Biochemist: The target is the protein component of ribonuclease P from a Clostridiales bacterium, and the binder is a nanobody.

Target sequence: MLKTTQTLRWNYEFSRVYKRGKFATGRYLSVHCFKRSPSLKHNQTRIPIDIVRVGFTNGHGRRTAVARNRAKRLLRAAFSVYEPSVKKGYDIVFLMKATVDLPTYQEVEKELGRHLSKLDLLIDGE

Starting nanobody: DVQLQASGGGSVQAGGSLRLSCVASQNILSKMQTGWYRQVPGSQRERVALILGRFTALAGSVEGRFTISRDNAKNSIYLQMNNLKPEDSAVYYCRAYHGETYWGQGTQVTVSS

Predicted structure:
Amino acid sequence: MLKTTQTLRWNYEFSRVYKRGKFATGRYLSVHCFKRSPSLKHNQTRIPIDIVRVGFTNGHGRRTAVARNRAKRLLRAAFSVYEPSVKKGYDIVFLMKATVDLPTYQEVEKELGRHLSKLDLLIDGE
Amino acid sequence: DVQLQASGGGSVQAGGSLRLSCVASQNILSKMQTGWYRQVPGSQRERVALILGRFTALAGSVEGRFTISRDNAKNSIYLQMNNLKPEDSAVYYCRAYHGETYWGQGTQVTVSS
């Protein structure tokens, strides 16, 4: 991960993204994003506006730790392709849907890019 | 510094096709957000197409007529332009982004009725 990318750590942070953010969804995964205000804090400490924070999750029903970890590895690998182009100041959650089969890396990468673009999360021009 | 060279512009009649090429001086396009922009005198430069990893996007005005692609072995990106219209006439620029922005020199596309 870049130095300007941090990991979401707390359940309430995920819940905030889901409840107050926007999302894009497709066959294999969804992306949820929440634009942070400059005043947003965790434990009385301001969260820097010049970072992006990310979480990688599974939908309900993916039962084994091995399968859940593979799903997260696919999401993280796909995200790394887009990471240099992702706008700062957002909390973003990537959720692999608990479908019958995990998609290929190629399918994850393509769909993840489409969602980032739809949510206007990719840096565009100068 | 990355240098980009665009080529393939020219004059065609409406309905015709052109293929633009953009070659980078270094083998880094596979890691960059790259694309094509166009500018008509007196207007702002507008994005026509984007490629980043396996994701591609086209401006609505050219969707179904233009295709963007990348050939990592040739360190190049391409814009295939089909069914050209007079409103597609512009100077076309390639761009690469990875924390910093690099622009190619323009290549003129002129579509006559």

How do they sit together?

Structural biologist: All structures and binding changes here are computational predictions, not observations. Numbering runs sequentially along each chain, without an antibody scheme.

The nanobody covers a helical surface and the target's C-terminal tail. In CDR2, L52 rests on target Y82, F55 lies against Y82, G113, R114 and S117, and R54 forms a salt bridge with E109. Along the tail, binder Q33 hydrogen-bonds to the I123 backbone and framework R47 pairs with D124. In CDR3, R95, Y97 and H98 touch target G125, I123 and P84, respectively.

Biochemist: Call the best design so far the parent. What do G53→R, F55→W and H98→A do together?

Structural biologist: They are predicted to destabilize the complex greatly, and no reliable pose emerges. Binder G53 only grazes target V81 and E109, so arginine may lack room there. But F55 also grows and H98 loses its ring, so the cause is unresolved.

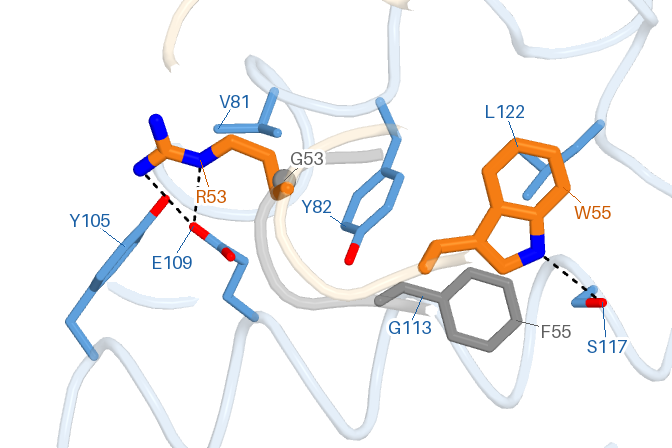
F55→W and G53→R near target V81, Y82 and E109, with old side chains gray, new ones orange and target residues blue. Dashes in these pictures mark polar contacts in a single prediction; a bond that most other predictions lack is treated as absent in the text.

Biochemist: And L52→I alone?

Structural biologist: The predicted effect is positive, and this variant becomes the parent. Isoleucine keeps the contact with target Y82 and adds L122. It is the same size as leucine but branches closer to the backbone, which probably fits this hydrophobic patch better.

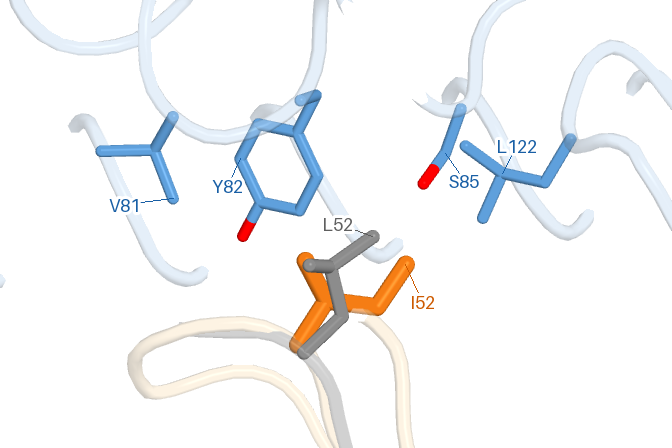
L52→I beside target Y82 and L122.

Biochemist: What about L50→F, R54→H and Y97→N?

Structural biologist: That combination has a strongly negative predicted effect. F50 gains packing against target L122, but H54, though still hydrogen-bonded to E109, loses the salt bridge. N97 gives up tyrosine's contacts with S85 and I123, and framework Y37 lets go of target G125. The losses plausibly outweigh the gain.

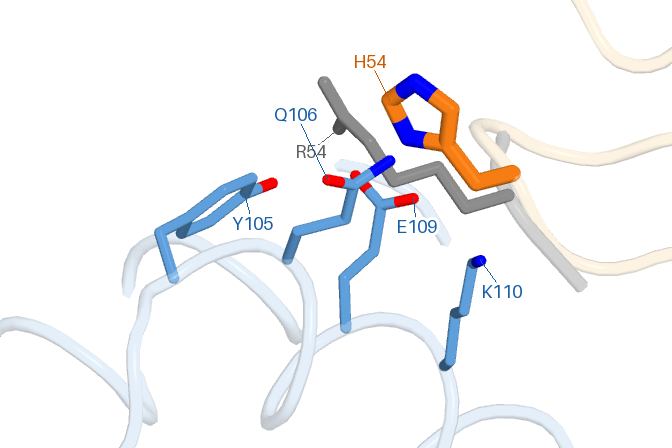
R54→H near target Q106, E109 and K110.

Biochemist: Suppose we combine R54→Q, F55→L and Y97→K.

Structural biologist: The complex is predicted to be much less stable. Q54 hydrogen-bonds to target Q106 and E109 but has no charge for a salt bridge. L55 no longer reaches R114, and K97 finds no lasting partner. Like the previous variant, this removes both the arginine and the tyrosine, so their contributions remain entangled.

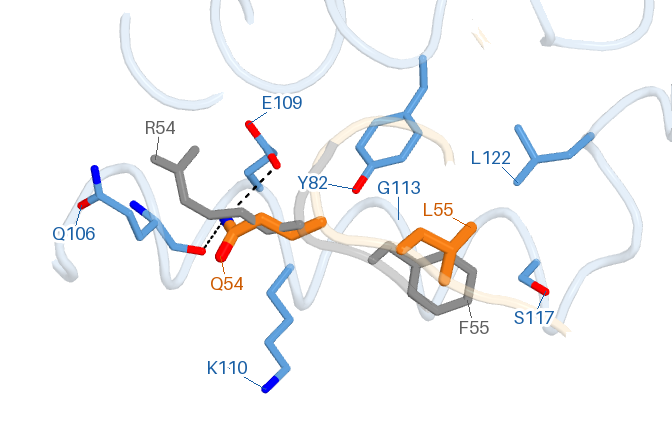
F55→L and R54→Q near target Y82, Q106, E109 and S117.

Biochemist: How do A57→E, R95→F and H98→Y fare?

Structural biologist: They are predicted to stabilize the complex, and all three carry forward. E57 hydrogen-bonds to target S117, where alanine had no stable contact. F95 still lies against G125, though without arginine's backbone hydrogen bond. Y98 packs against P84, which histidine no longer held in the parent; aromatic faces often suit proline rings. Binder T101 also engages G125. No single change can claim the gain.

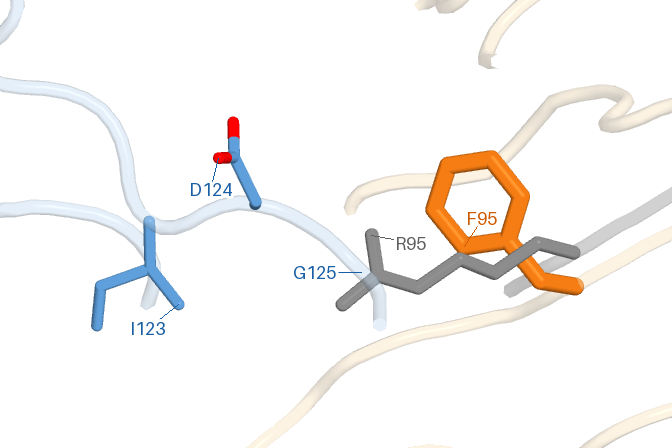
R95→F beside target I123, D124 and G125.

Biochemist: What happens in CDR1 with K31→R and T34→M?

Structural biologist: The predicted effect is positive, making this the new parent. Where lysine had no persistent contact, R31 forms a salt bridge with target E83, hydrogen-bonds to the S80 backbone and packs against V81 and P84. Its broad guanidinium group can serve several partners at once. Position 34 stays off the target, so R31 is the likelier contributor, though it isn't isolated here.

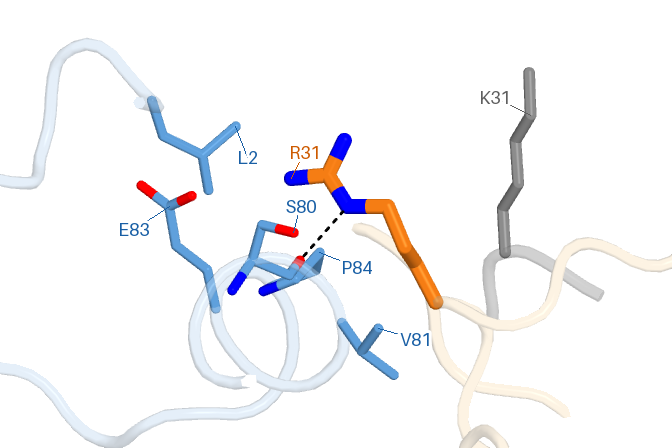
K31→R near target S80, V81, E83 and P84.

Biochemist: What does I52→N do?

Structural biologist: It is predicted to destabilize the complex severely, leaving no dependable pose. A polar amide is probably a poor substitute for isoleucine against target Y82 and L122, since burying it costs hydrogen bonds to water.

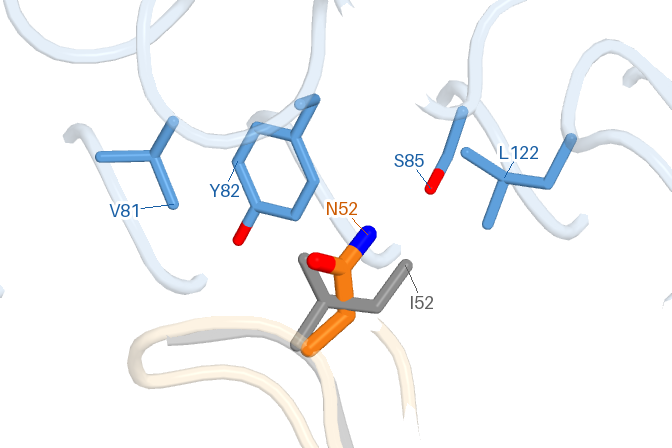
I52→N, overlaid on the parent's pose, near target Y82 and L122.

Biochemist: And R54→D with T101→Q?

Structural biologist: The predicted effect is very negative, and the pose shifts. D54 loses all of arginine's contacts with target Q106, E109 and K110, plausibly because E109 repels it. Q101 loses threonine's hold on G125. Binder R31 and Q33 shed contacts too, so the disruption spreads beyond the changed positions.

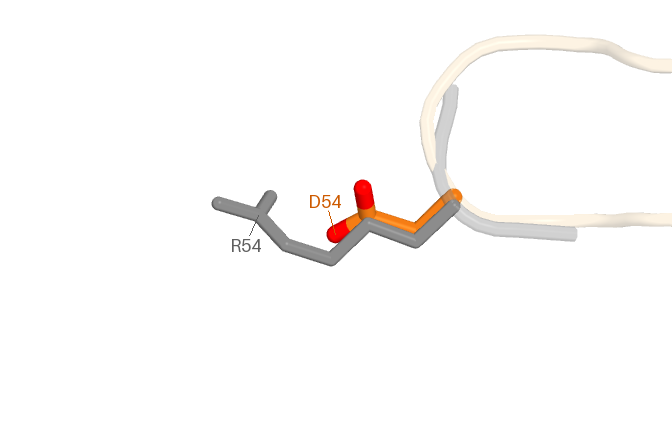
R54→D, with the parent overlaid on the new pose and no target residue close enough to draw.

Biochemist: What about Q33→T by itself?

Structural biologist: A large destabilization is predicted. Glutamine hydrogen-bonds to both target S85 and the I123 backbone, while the shorter threonine keeps only S85. Binder R47 regains its salt bridge with D124, but Y37 and T101 lose hydrogen bonds to the tail. Glutamine's reach may help hold that tail in place.

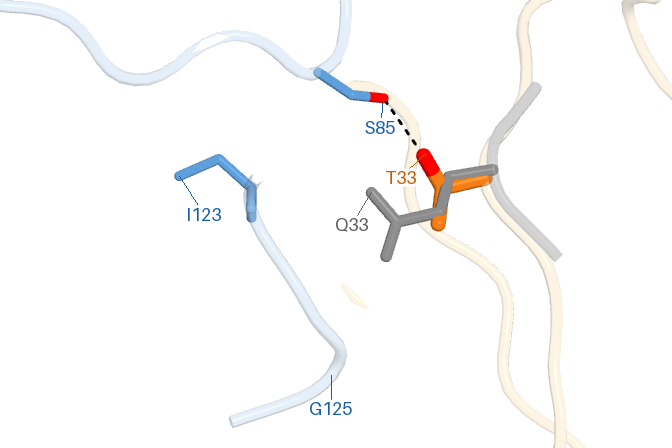
Q33→T near target S85, I123 and G125.

Biochemist: And Q33→H?

Structural biologist: This too has a strongly negative predicted effect. Histidine keeps the bond to the target's I123 backbone and packs against S85, L122 and I123, but the S85 hydrogen bond goes, as does binder T101's bond to G125. Extra packing apparently cannot replace glutamine's two-way link.

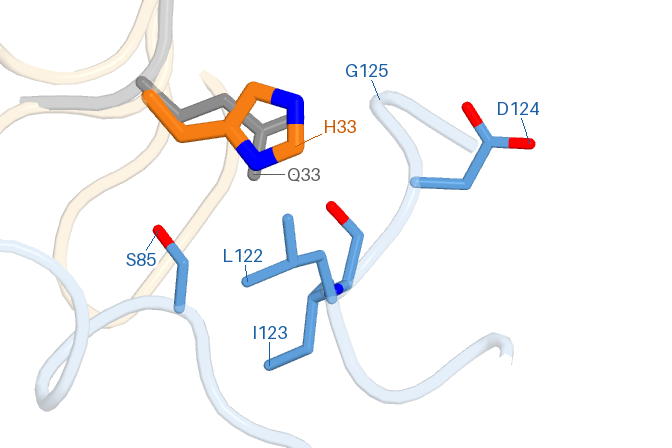
Q33→H near target S85, L122 and I123.

Biochemist: What does Y98→R do in CDR3?

Structural biologist: It is predicted to destabilize the complex. Arginine makes no lasting contact where tyrosine lay against target P84, and binder R31 slips off that proline too. This suggests the ring both covers P84 and supports the neighboring CDR1 contact.

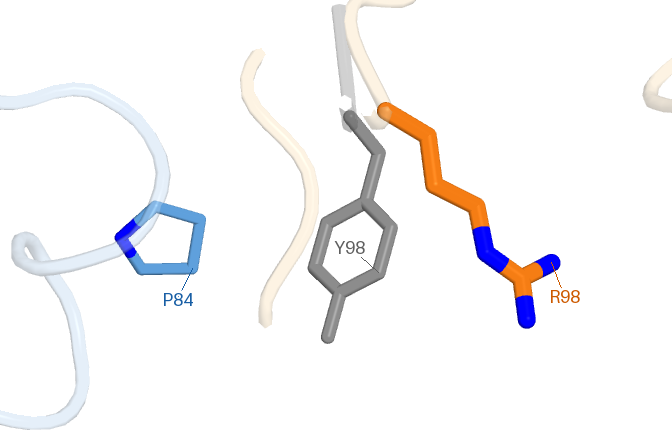
Y98→R beside target P84.

Biochemist: How about R31→T with F55→W?

Structural biologist: The predicted effect is negative. T31 still touches target V81 and P84 but loses the E83 salt bridge and the S80 backbone bond. W55 meets the same four residues as phenylalanine. The lost polar contacts are the more visible explanation, although tryptophan may carry its own cost.

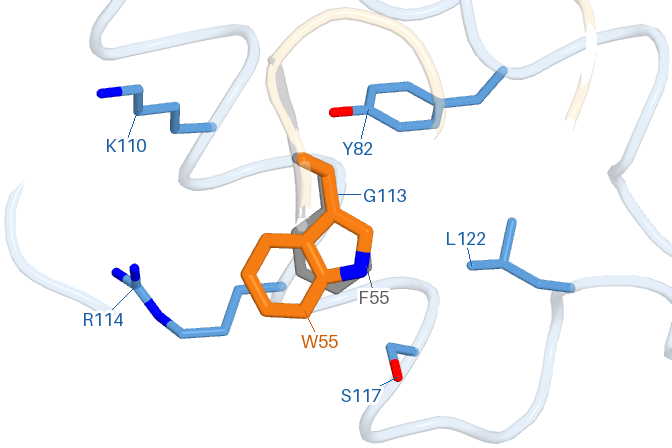
F55→W against target Y82, G113, R114 and S117.

Biochemist: And F55→Q alone?

Structural biologist: That is predicted to destabilize the complex sharply, with no trustworthy pose. Target G113 has no side chain, leaving room for a ring to lie against the helix beside Y82. A flexible, polar glutamine probably cannot fill that space as phenylalanine does.

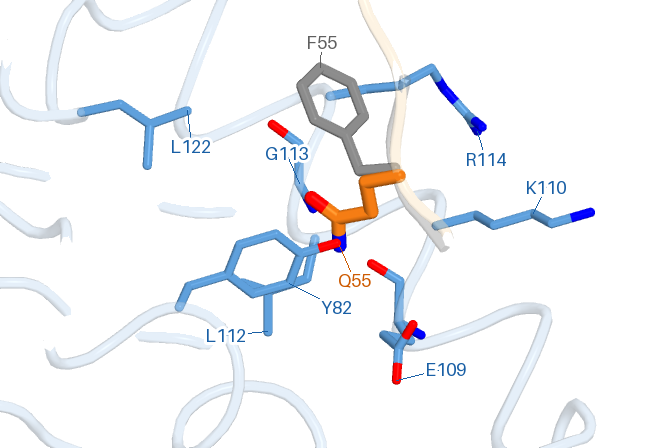
F55→Q, overlaid on the parent's pose, near target Y82, G113 and R114.

Biochemist: What if R31→K accompanies Y98→R?

Structural biologist: The predicted effect is strongly negative, more so than for Y98→R alone. R98 again has no stable partner, while K31 merely brushes target V81 and P84 and loses the bonds to S80 and E83. The comparison suggests that position 31 needs arginine's shape and hydrogen bonding as well as its charge.

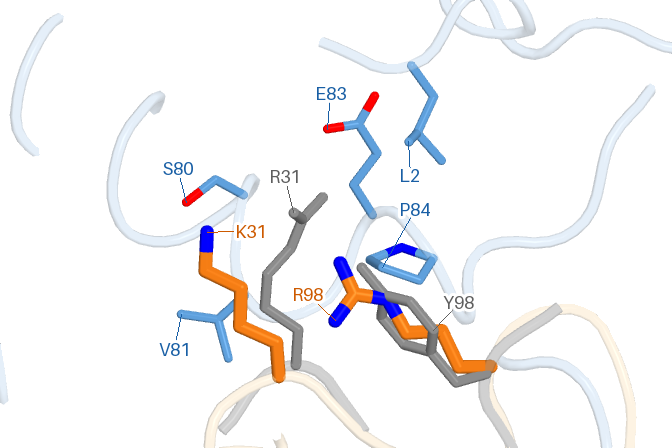
R31→K and Y98→R near target S80, V81, E83 and P84.

Biochemist: What comes of I52→W?

Structural biologist: A major loss of stability is predicted, and no pose can be assigned with confidence. Tryptophan is hydrophobic, but probably too bulky for isoleucine's place against target Y82 and L122. Taken with leucine and asparagine, it suggests that both shape and nonpolar character matter here.

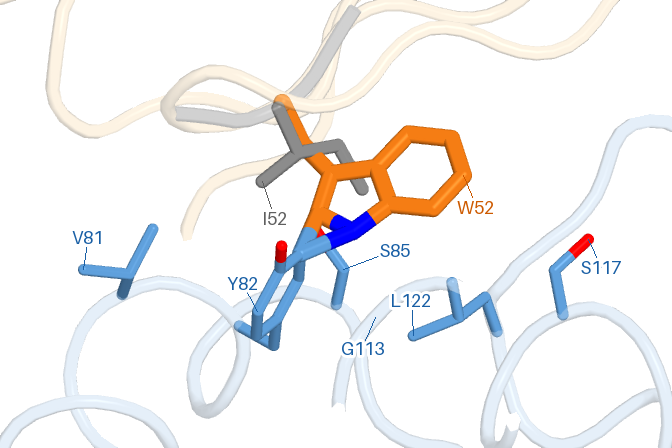
I52→W near target V81, Y82 and L122.

Biochemist: And R31→N, Y97→E and T101→E together?

Structural biologist: They are predicted to destabilize the complex heavily, again without a reliable pose. The changes remove the side chains that engage target E83, I123 and G125. They also add two negative charges near a tail carrying D124 and E126, so repulsion is plausible, though unconfirmed.

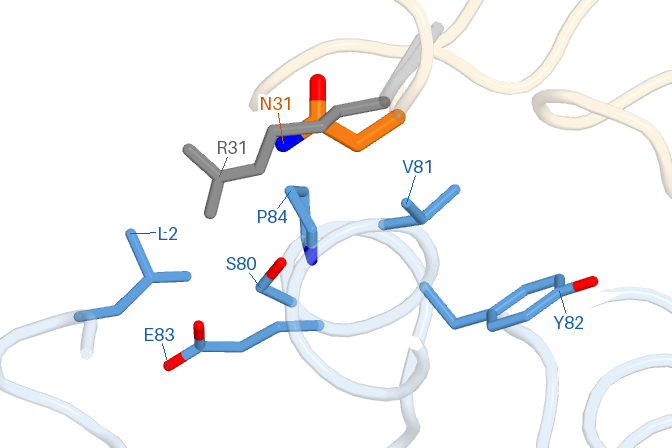
R31→N, overlaid on the parent's pose, near target S80, E83 and P84.

Biochemist: What about L50→F, E57→T and T101→H?

Structural biologist: The predicted effect is negative. F50 gains contact with target L122, and H101 bonds to the D124 backbone as well as G125. However, T57 loses the S117 hydrogen bond, and binder Y37 trades its bond to D124 for one to G125. With gains and losses so mixed, the contacts don't clearly explain the result.

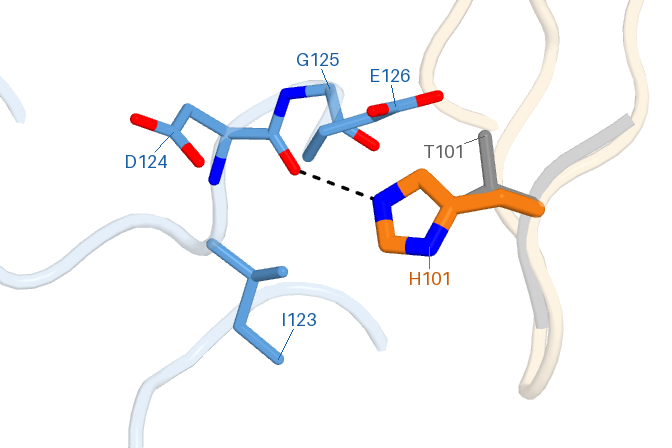
T101→H beside target D124, G125 and E126.

Biochemist: And Q33→R?

Structural biologist: It is predicted to destabilize the complex substantially. Arginine keeps the bond to the target's I123 backbone and packs against S85 and D124, but loses the S85 hydrogen bond. Other tail contacts rearrange, and binder R31 leaves P84. Each replacement at position 33 keeps only one of glutamine's two hydrogen bonds, which may be why all fare poorly.

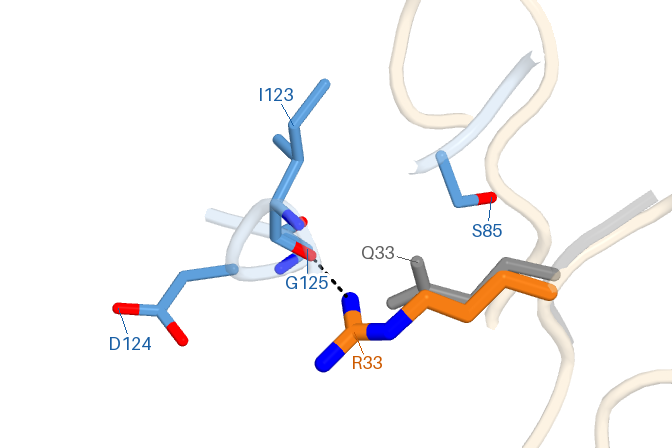
Q33→R near target S85, I123 and D124.

Biochemist: Which design comes out best overall?

Structural biologist: The one carrying K31→R, T34→M, L52→I, A57→E, R95→F and H98→Y. It is predicted to form a far more stable complex than the starting nanobody, and its modelled interface is confident.

Final nanobody: DVQLQASGGGSVQAGGSLRLSCVASQNILSRMQMGWYRQVPGSQRERVALIIGRFTELAGSVEGRFTISRDNAKNSIYLQMNNLKPEDSAVYYCFAYYGETYWGQGTQVTVSS

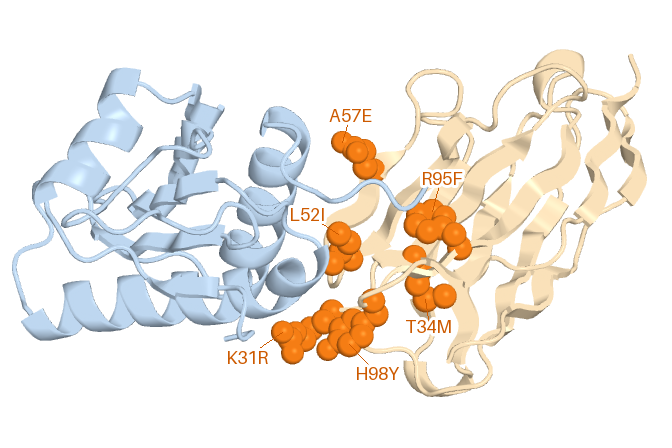
The whole final complex, with the target pale blue, the binder pale orange and side chains that differ from the start as orange spheres.

Biochemist: So what does this target want from a binder?

Structural biologist: The predictions favor a closely fitted hydrophobic center: isoleucine at binder position 52 against target Y82 and L122, and an aromatic ring, phenylalanine in the best design, at 55 over G113. Around it, they favor glutamine at 33 linking S85 to the I123 backbone, arginine at 31 for E83 and S80, and tyrosine at 98 on P84.

With less certainty, because these positions change only in combinations, they favor arginine at 54 for target E109, glutamate at 57 for S117, and F95, Y97 and T101 along the tail.

They disfavor polar side chains at 52 or 55, excess bulk at 52, swapping arginine for lysine at 31, and probably acidic residues facing E109 or the tail. Above all, they argue against giving up a well-placed hydrogen bond just to add packing, particularly at position 33.